A site that mixes exposed hydrophobic side chains with lysines, arginines and open loop backbone poses a chemical problem: a binder must cover the nonpolar surface without leaving polar groups stripped of water and short of partners. Here the target is a DUF2459 domain-containing protein from unclassified Porticoccaceae, and the design is a 64-residue minibinder. All structures and outcomes are computed, so statements about binding describe predicted interface quality, untested by experiment.

Target sequence: MIAPMPDPMLYFTNNGLHTHVVMPSRALKALVPDLSQYVGDDAWLQIGWGDADYYGAAKQTLVMGARALLSPTAAILGVRCISDLSADFPKSTRLYPITLDQAAMTAALVLVSRYFKLNRSGRLTLVREKPTGELFFTSIGTYSILNTCNNWTAYILQEAGLKISPKLTIGPGQVERNVRKNGYSSTKI

Starting binder: MKFKVGKYKNINGNDIYIILGYDEENDGYRIVYDPKKLVYKTEEEAEKKRKEFQEEYDRKKKKR

The predicted pose of the binder on its target:
Amino acid sequence: MIAPMPDPMLYFTNNGLHTHVVMPSRALKALVPDLSQYVGDDAWLQIGWGDADYYGAAKQTLVMGARALLSPTAAILGVRCISDLSADFPKSTRLYPITLDQAAMTAALVLVSRYFKLNRSGRLTLVREKPTGELFFTSIGTYSILNTCNNWTAYILQEAGLKISPKLTIGPGQVERNVRKNGYSSTKI
Amino acid sequence: MKFKVGKYKNINGNDIYIILGYDEENDGYRIVYDPKKLVYKTEEEAEKKRKEFQEEYDRKKKKR
């Protein structure tokens, strides 16, 4: 029996505070080979984007506000290895499988790969590692003082072909609503 | 934009080569995607393609 080749898949996730995309590890590592020194053979990578300064300077909002008037905000990518989609997410996280054709999946992967900033030697710059194993790398892209990973996630989904407006995205619930409007449903974890 | 060749290992440990472009705004390199071919198996092939990207970019810059 010859099974049909399944379409490529990514997942959209919403944990109530942040949104992410979950993409095939091997495919992303093929576009960003330097990731292989940081992440193993897990099947999936959870990717999010945001403002590095906001998280690290939460109690320094006044200083952060003054700096935002004077300089662009540095961007950061969070990468977490996912071995088991059913086990590696808290129960509160909503996970949406999104099956794409090859062209759409390639477009999404290429766009995400472009956010991995490479230094002069062509290497990633690891900024931080959380105790949960999540790795944070310097990123490329323009970042506003209104930091929401949700705009970035919407942008990736739009590139994947979903009808969604990244500019008008305010919160994670709005991204999730638009994912549902595109015909996708969450799966229980 | 300046183009260079980056050398990497694929997941099987073999050398691969990828064209990088300098993003002046972010002071960093990023991968230059070509739908025809992204990864090169030899530095010689990658260098040839890097030169093609550089020449095309320079040509467009003069034409502007």

Each mutant is made from, and compared with, the template, meaning the best design so far. Target residues are labelled as such, and all others belong to the binder.

## Mutant 1: N26→W/Y29→L/Y33→H

Loop residue N26 touches target I140 and hydrogen-bonds with target K117 and G141. Y29, on strand 3, pairs backbones with target L118 and rests against target L118 and R120, while loop residue Y33 meets target V110. Predicted affinity rises sharply, and this mutant becomes the template.

W26 lies against target K117 and I140 and hydrogen-bonds to the backbone of target L118. L29 retains the backbone pairing. H33 contacts target L31 and V110, adding hydrogen bonds to target S113 and the target L31 backbone. Elsewhere, I31 gains contact with target L118 as L20 loses it, and R30 no longer sits near the like charge of target R114. Combining packing with hydrogen bonding probably helps, but no single mutation can be credited.

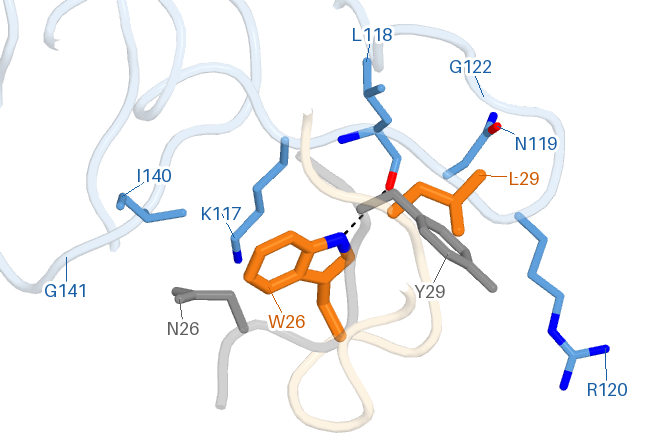
Y29→L and N26→W near target K117, L118, R120 and I140, with old side chains gray, new ones orange and target residues blue. In every panel, a dashed line is a polar contact in that particular model; the description keeps to bonds found in a majority of the models.

## Mutant 2: L29→D

L29 engages target L118 through both backbone and side chain. The modelled interaction gets much weaker, with no reliable binding geometry. Aspartate probably pays to shed water beside a leucine that offers its charge nothing.

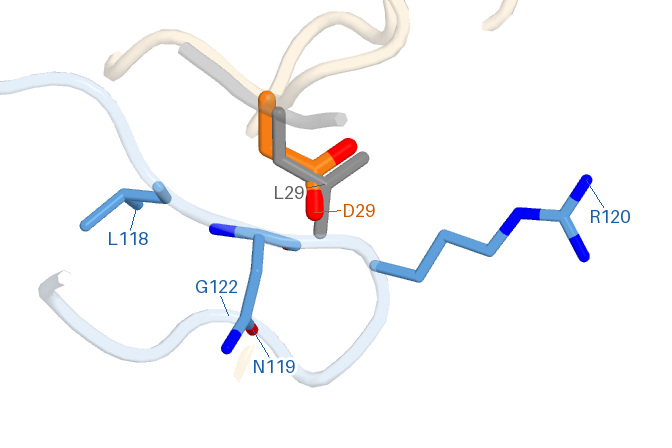
L29→D, overlaid on the template's pose, near target L118, N119 and R120.

## Mutant 3: D27→E

D27, on strand 3, lies against target R120 and forms a salt bridge with it. Glutamate is computed to be strongly unfavorable, leaving the binder's placement uncertain. Since the charge is preserved, the extra methylene may spoil the geometry of the pair.

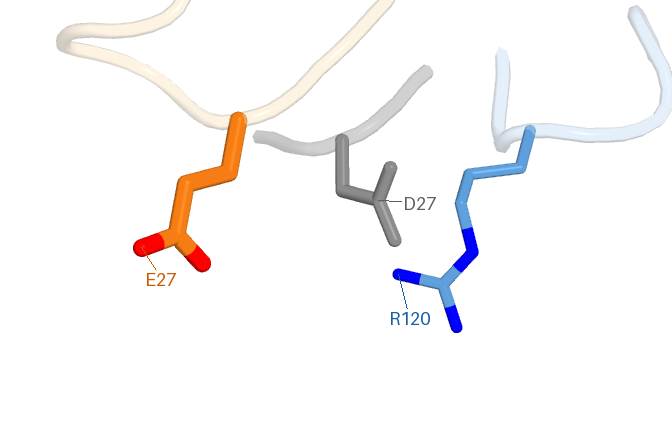
D27→E beside target R120.

## Mutant 4: Y8→L

From strand 1, Y8 covers target P33 and G122 and hydrogen-bonds to the glycine's backbone. Predicted affinity falls steeply, and no dependable complex emerges. Leucine lacks both the flat ring and the hydroxyl, and either loss could matter.

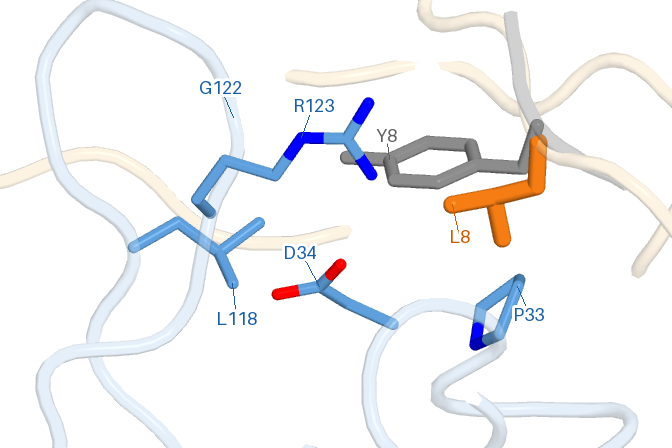
Y8→L, overlaid on the template's pose, near target P33, D34 and G122.

## Mutant 5: Y8→F

This mutation keeps the ring that meets target P33 and removes the hydroxyl from the residue bonded to target G122. The modelled interaction is far weaker, and the binder has no well-defined position. A ring alone appears insufficient, which points to the hydrogen bond as important.

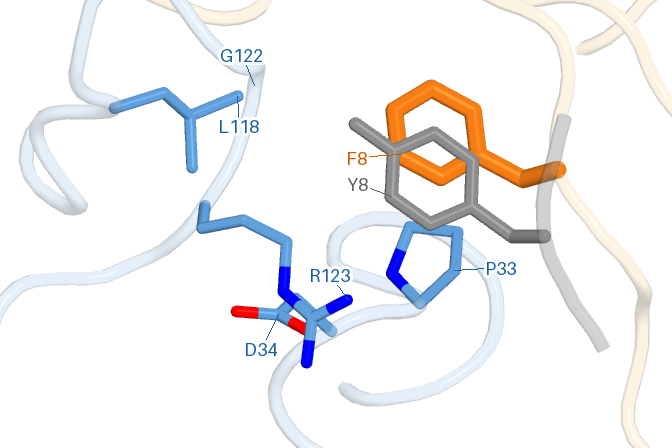
Y8→F near target P33, D34 and G122.

## Mutant 6: I16→V

I16, on strand 2, also rests on target P33. With valine, predicted affinity rises, and the mutation is carried forward. V16 only grazes the proline, so the contacts do not explain the gain.

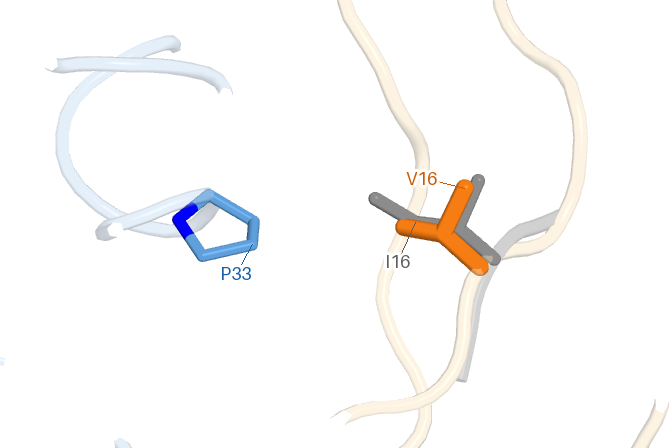
I16→V beside target P33.

## Mutant 7: L38→I

Loop residue L38 leans on target L31. Predicted affinity is essentially unchanged, so the template keeps leucine. I38 makes the same contact, while L20 reaches target L118 and the H33 backbone bonds to target R114, without a net benefit. Branching seems to matter little here.

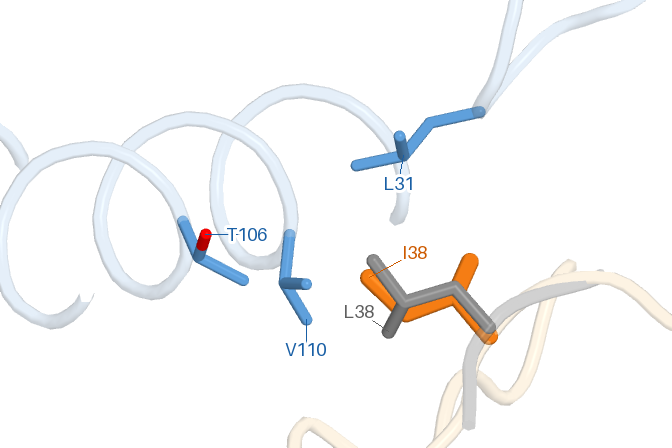
L38→I near target L31, T106 and V110.

## Mutant 8: I18→M

I18 sits on strand 2 against target P33. The replacement is computed to be highly unfavorable. M18 touches both target L31 and P33, but W26 trades its hydrogen bond with target L118 for one with target K117, and D27 loses its packing against target R120. The longer side chain may shift the binder at the expense of distant contacts.

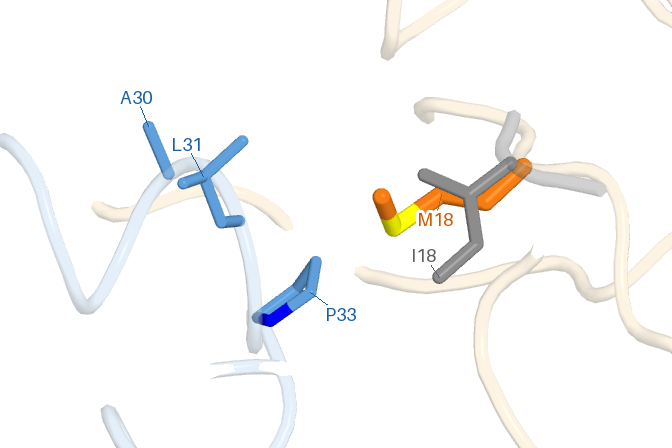
I18→M near target A30, L31 and P33.

## Mutant 9: I11→L

In its loop, I11 contacts target R26. The modelled interaction gets stronger, and leucine enters the template. L11 spans target R26 and K29, while L20 regains target L118 and R30 meets target I140. Leucine's shape may better fit the nonpolar stems of the arginine and lysine.

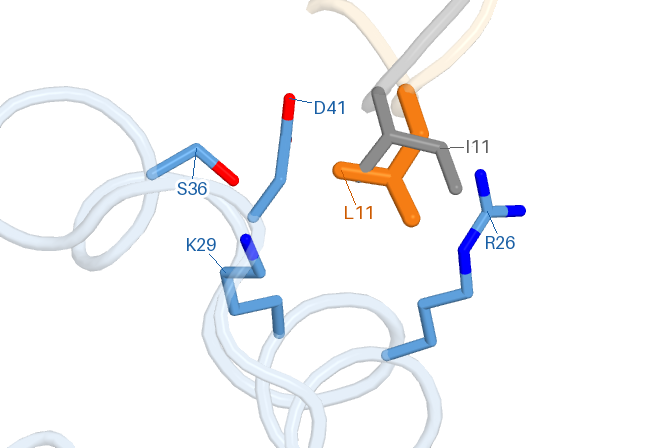
I11→L near target R26 and K29.

## Mutant 10: I31→V

Strand 3 places I31 against target V32 and L118. Removing one carbon makes predicted affinity fall sharply. V31 touches target S113 instead, and L20 also parts from target L118. Isoleucine's reach probably holds this hydrophobic cluster together.

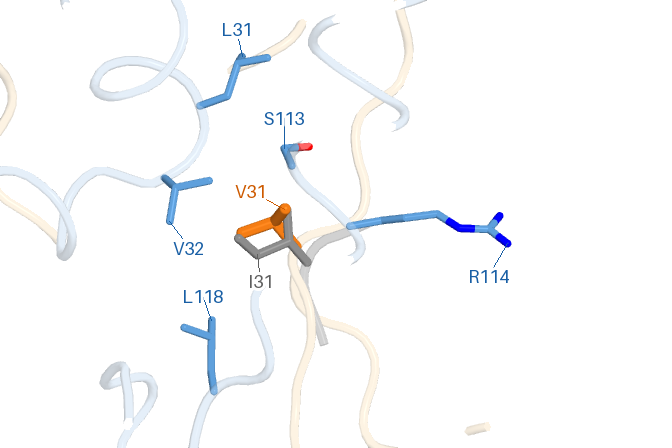
I31→V near target V32, S113 and L118.

## Mutant 11: L29→I

L29 lies alongside target L118, their backbones hydrogen-bonded. Its isomer is computed to be very unfavorable and yields no trustworthy arrangement. Hydrophobicity alone seems insufficient, and branching next to the backbone may disturb a fit that both leucine and tyrosine allow.

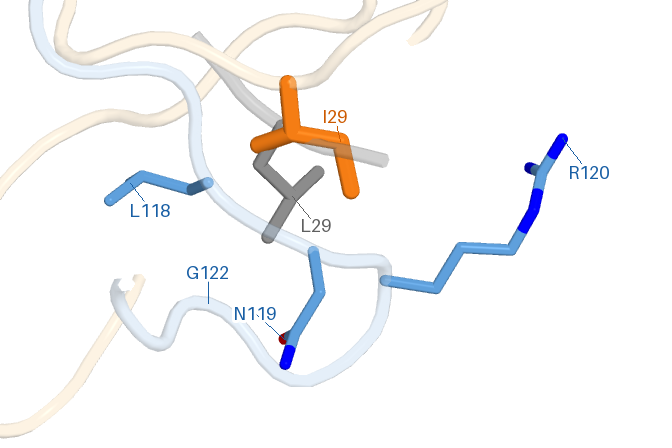
L29→I near target L118, N119 and R120.

## Mutant 12: H33→D

H33 touches target L31 and V110 and hydrogen-bonds to the former's backbone. The modelled interaction weakens greatly. D33 forms a salt bridge with target R114, but the histidine's contacts vanish, L20 and I31 lose target L118, and R30 loses target I140. An ion pair probably cannot repay so much lost packing.

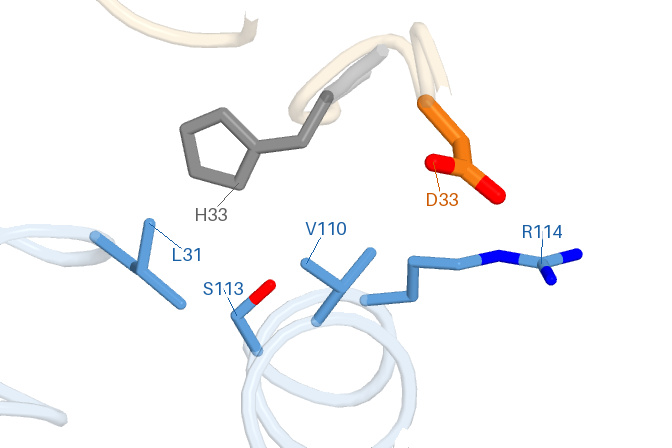
H33→D near target L31, V110, S113 and R114.

## Mutant 13: D27→T

D27 pairs its negative charge with target R120. With threonine, predicted affinity falls far below the template's, and the complex cannot be modelled with confidence. Together with the glutamate result, this suggests that both charge and length matter.

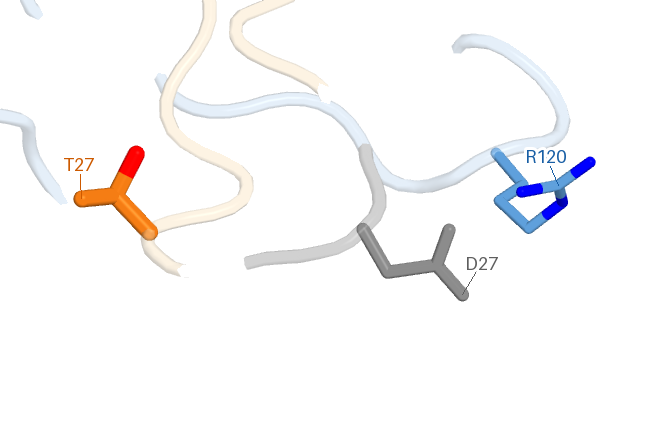
D27→T, overlaid on the template's pose, beside target R120.

## Mutant 14: L38→A

L38 makes a nonpolar contact with target L31. Alanine is computed to be favorable and joins the template. A38 scarcely reaches that leucine, so bulk appears unnecessary here, although the contacts do not show why less is better.

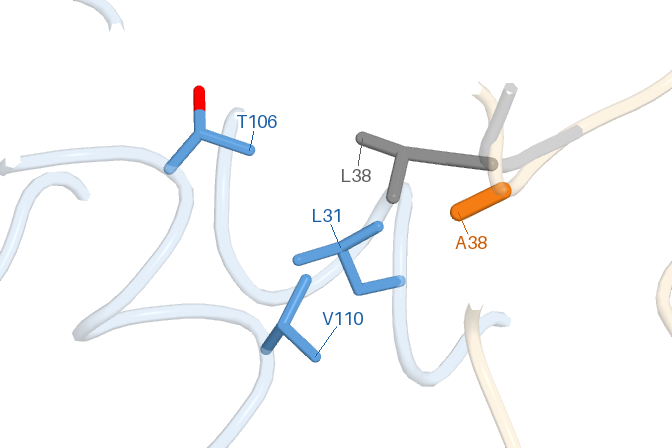
L38→A near target L31, T106 and V110.

## Mutant 15: I18→L/L29→K/V32→K

I18 contacts target P33, L29 pairs with target L118, and the binder's loop residue V32 just brushes target R114. The modelled interaction becomes much weaker, with no convincing placement. Lysines near target R114 and R120 may be repelled, and positions 18 and 29 have already proved sensitive, but the effects cannot be separated.

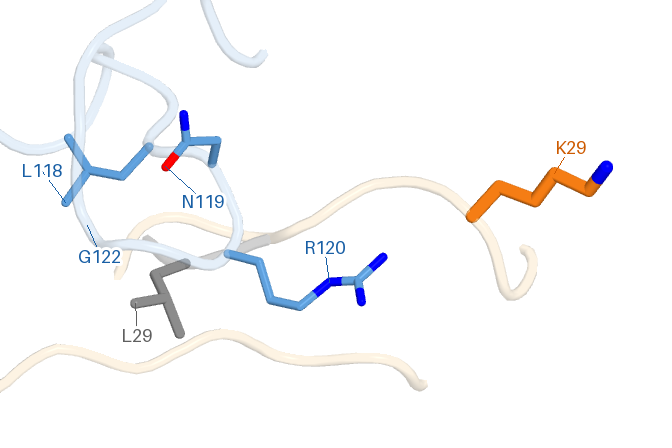
L29→K, overlaid on the template's pose, near target L118 and R120.

## Mutant 16: L20→P

L20 extends from strand 2 to target L118. Predicted affinity falls heavily, and the binding mode is unresolved. Proline lacks a backbone NH and restricts the chain's angles, so it probably distorts the sheet that presents the interface.

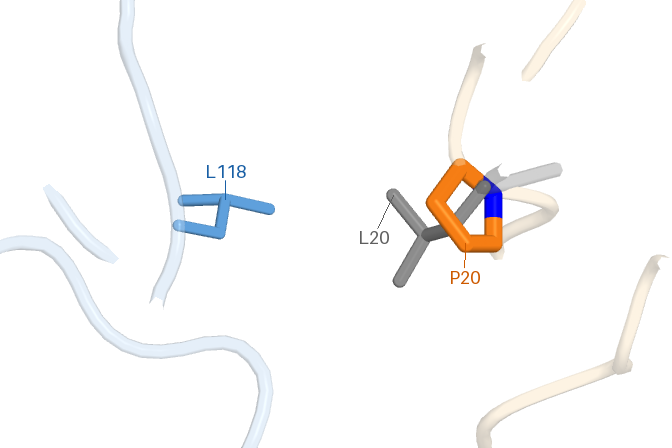
L20→P, overlaid on the template's pose, beside target L118.

## What the target asks of a binder

The best design overall is mutant 14, which carries I11→L/I16→V/N26→W/Y29→L/Y33→H/L38→A. Its interface is confidently modelled, and its predicted affinity is far above that of the starting binder.

Final binder: MKFKVGKYKNLNGNDVYIILGYDEEWDGLRIVHDPKKAVYKTEEEAEKKRKEFQEEYDRKKKKR

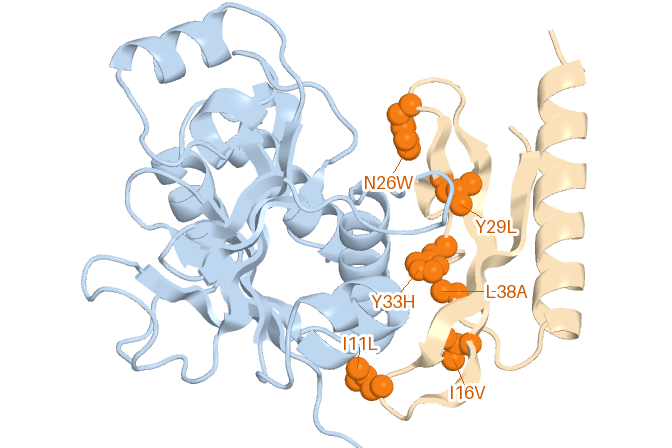
The final complex, with the target pale blue, the binder pale orange and side chains that differ from the start as orange spheres.

The predictions favor a closely fitted aliphatic cluster around target L118: leucine at 20, isoleucine at 31, and leucine at 29, which also pairs backbones with it. Isoleucine at 18 covers target P33, and leucine at 11 lies along target R26 and K29.

Around this cluster, they favor rings that both pack and hydrogen-bond to target backbone: tyrosine at 8, histidine at 33 and tryptophan at 26, although the last is never tested alone. Aspartate at 27 supplies a short acidic partner for target R120, and smaller side chains are preferred at 16 and 38.

The predictions argue against charge at 29, aspartate at 33, methionine at 18 and proline at 20. They also disfavor seemingly conservative swaps at 8, 27, 29 and 31, where a single hydroxyl, carbon or branch point greatly changes the computed outcome.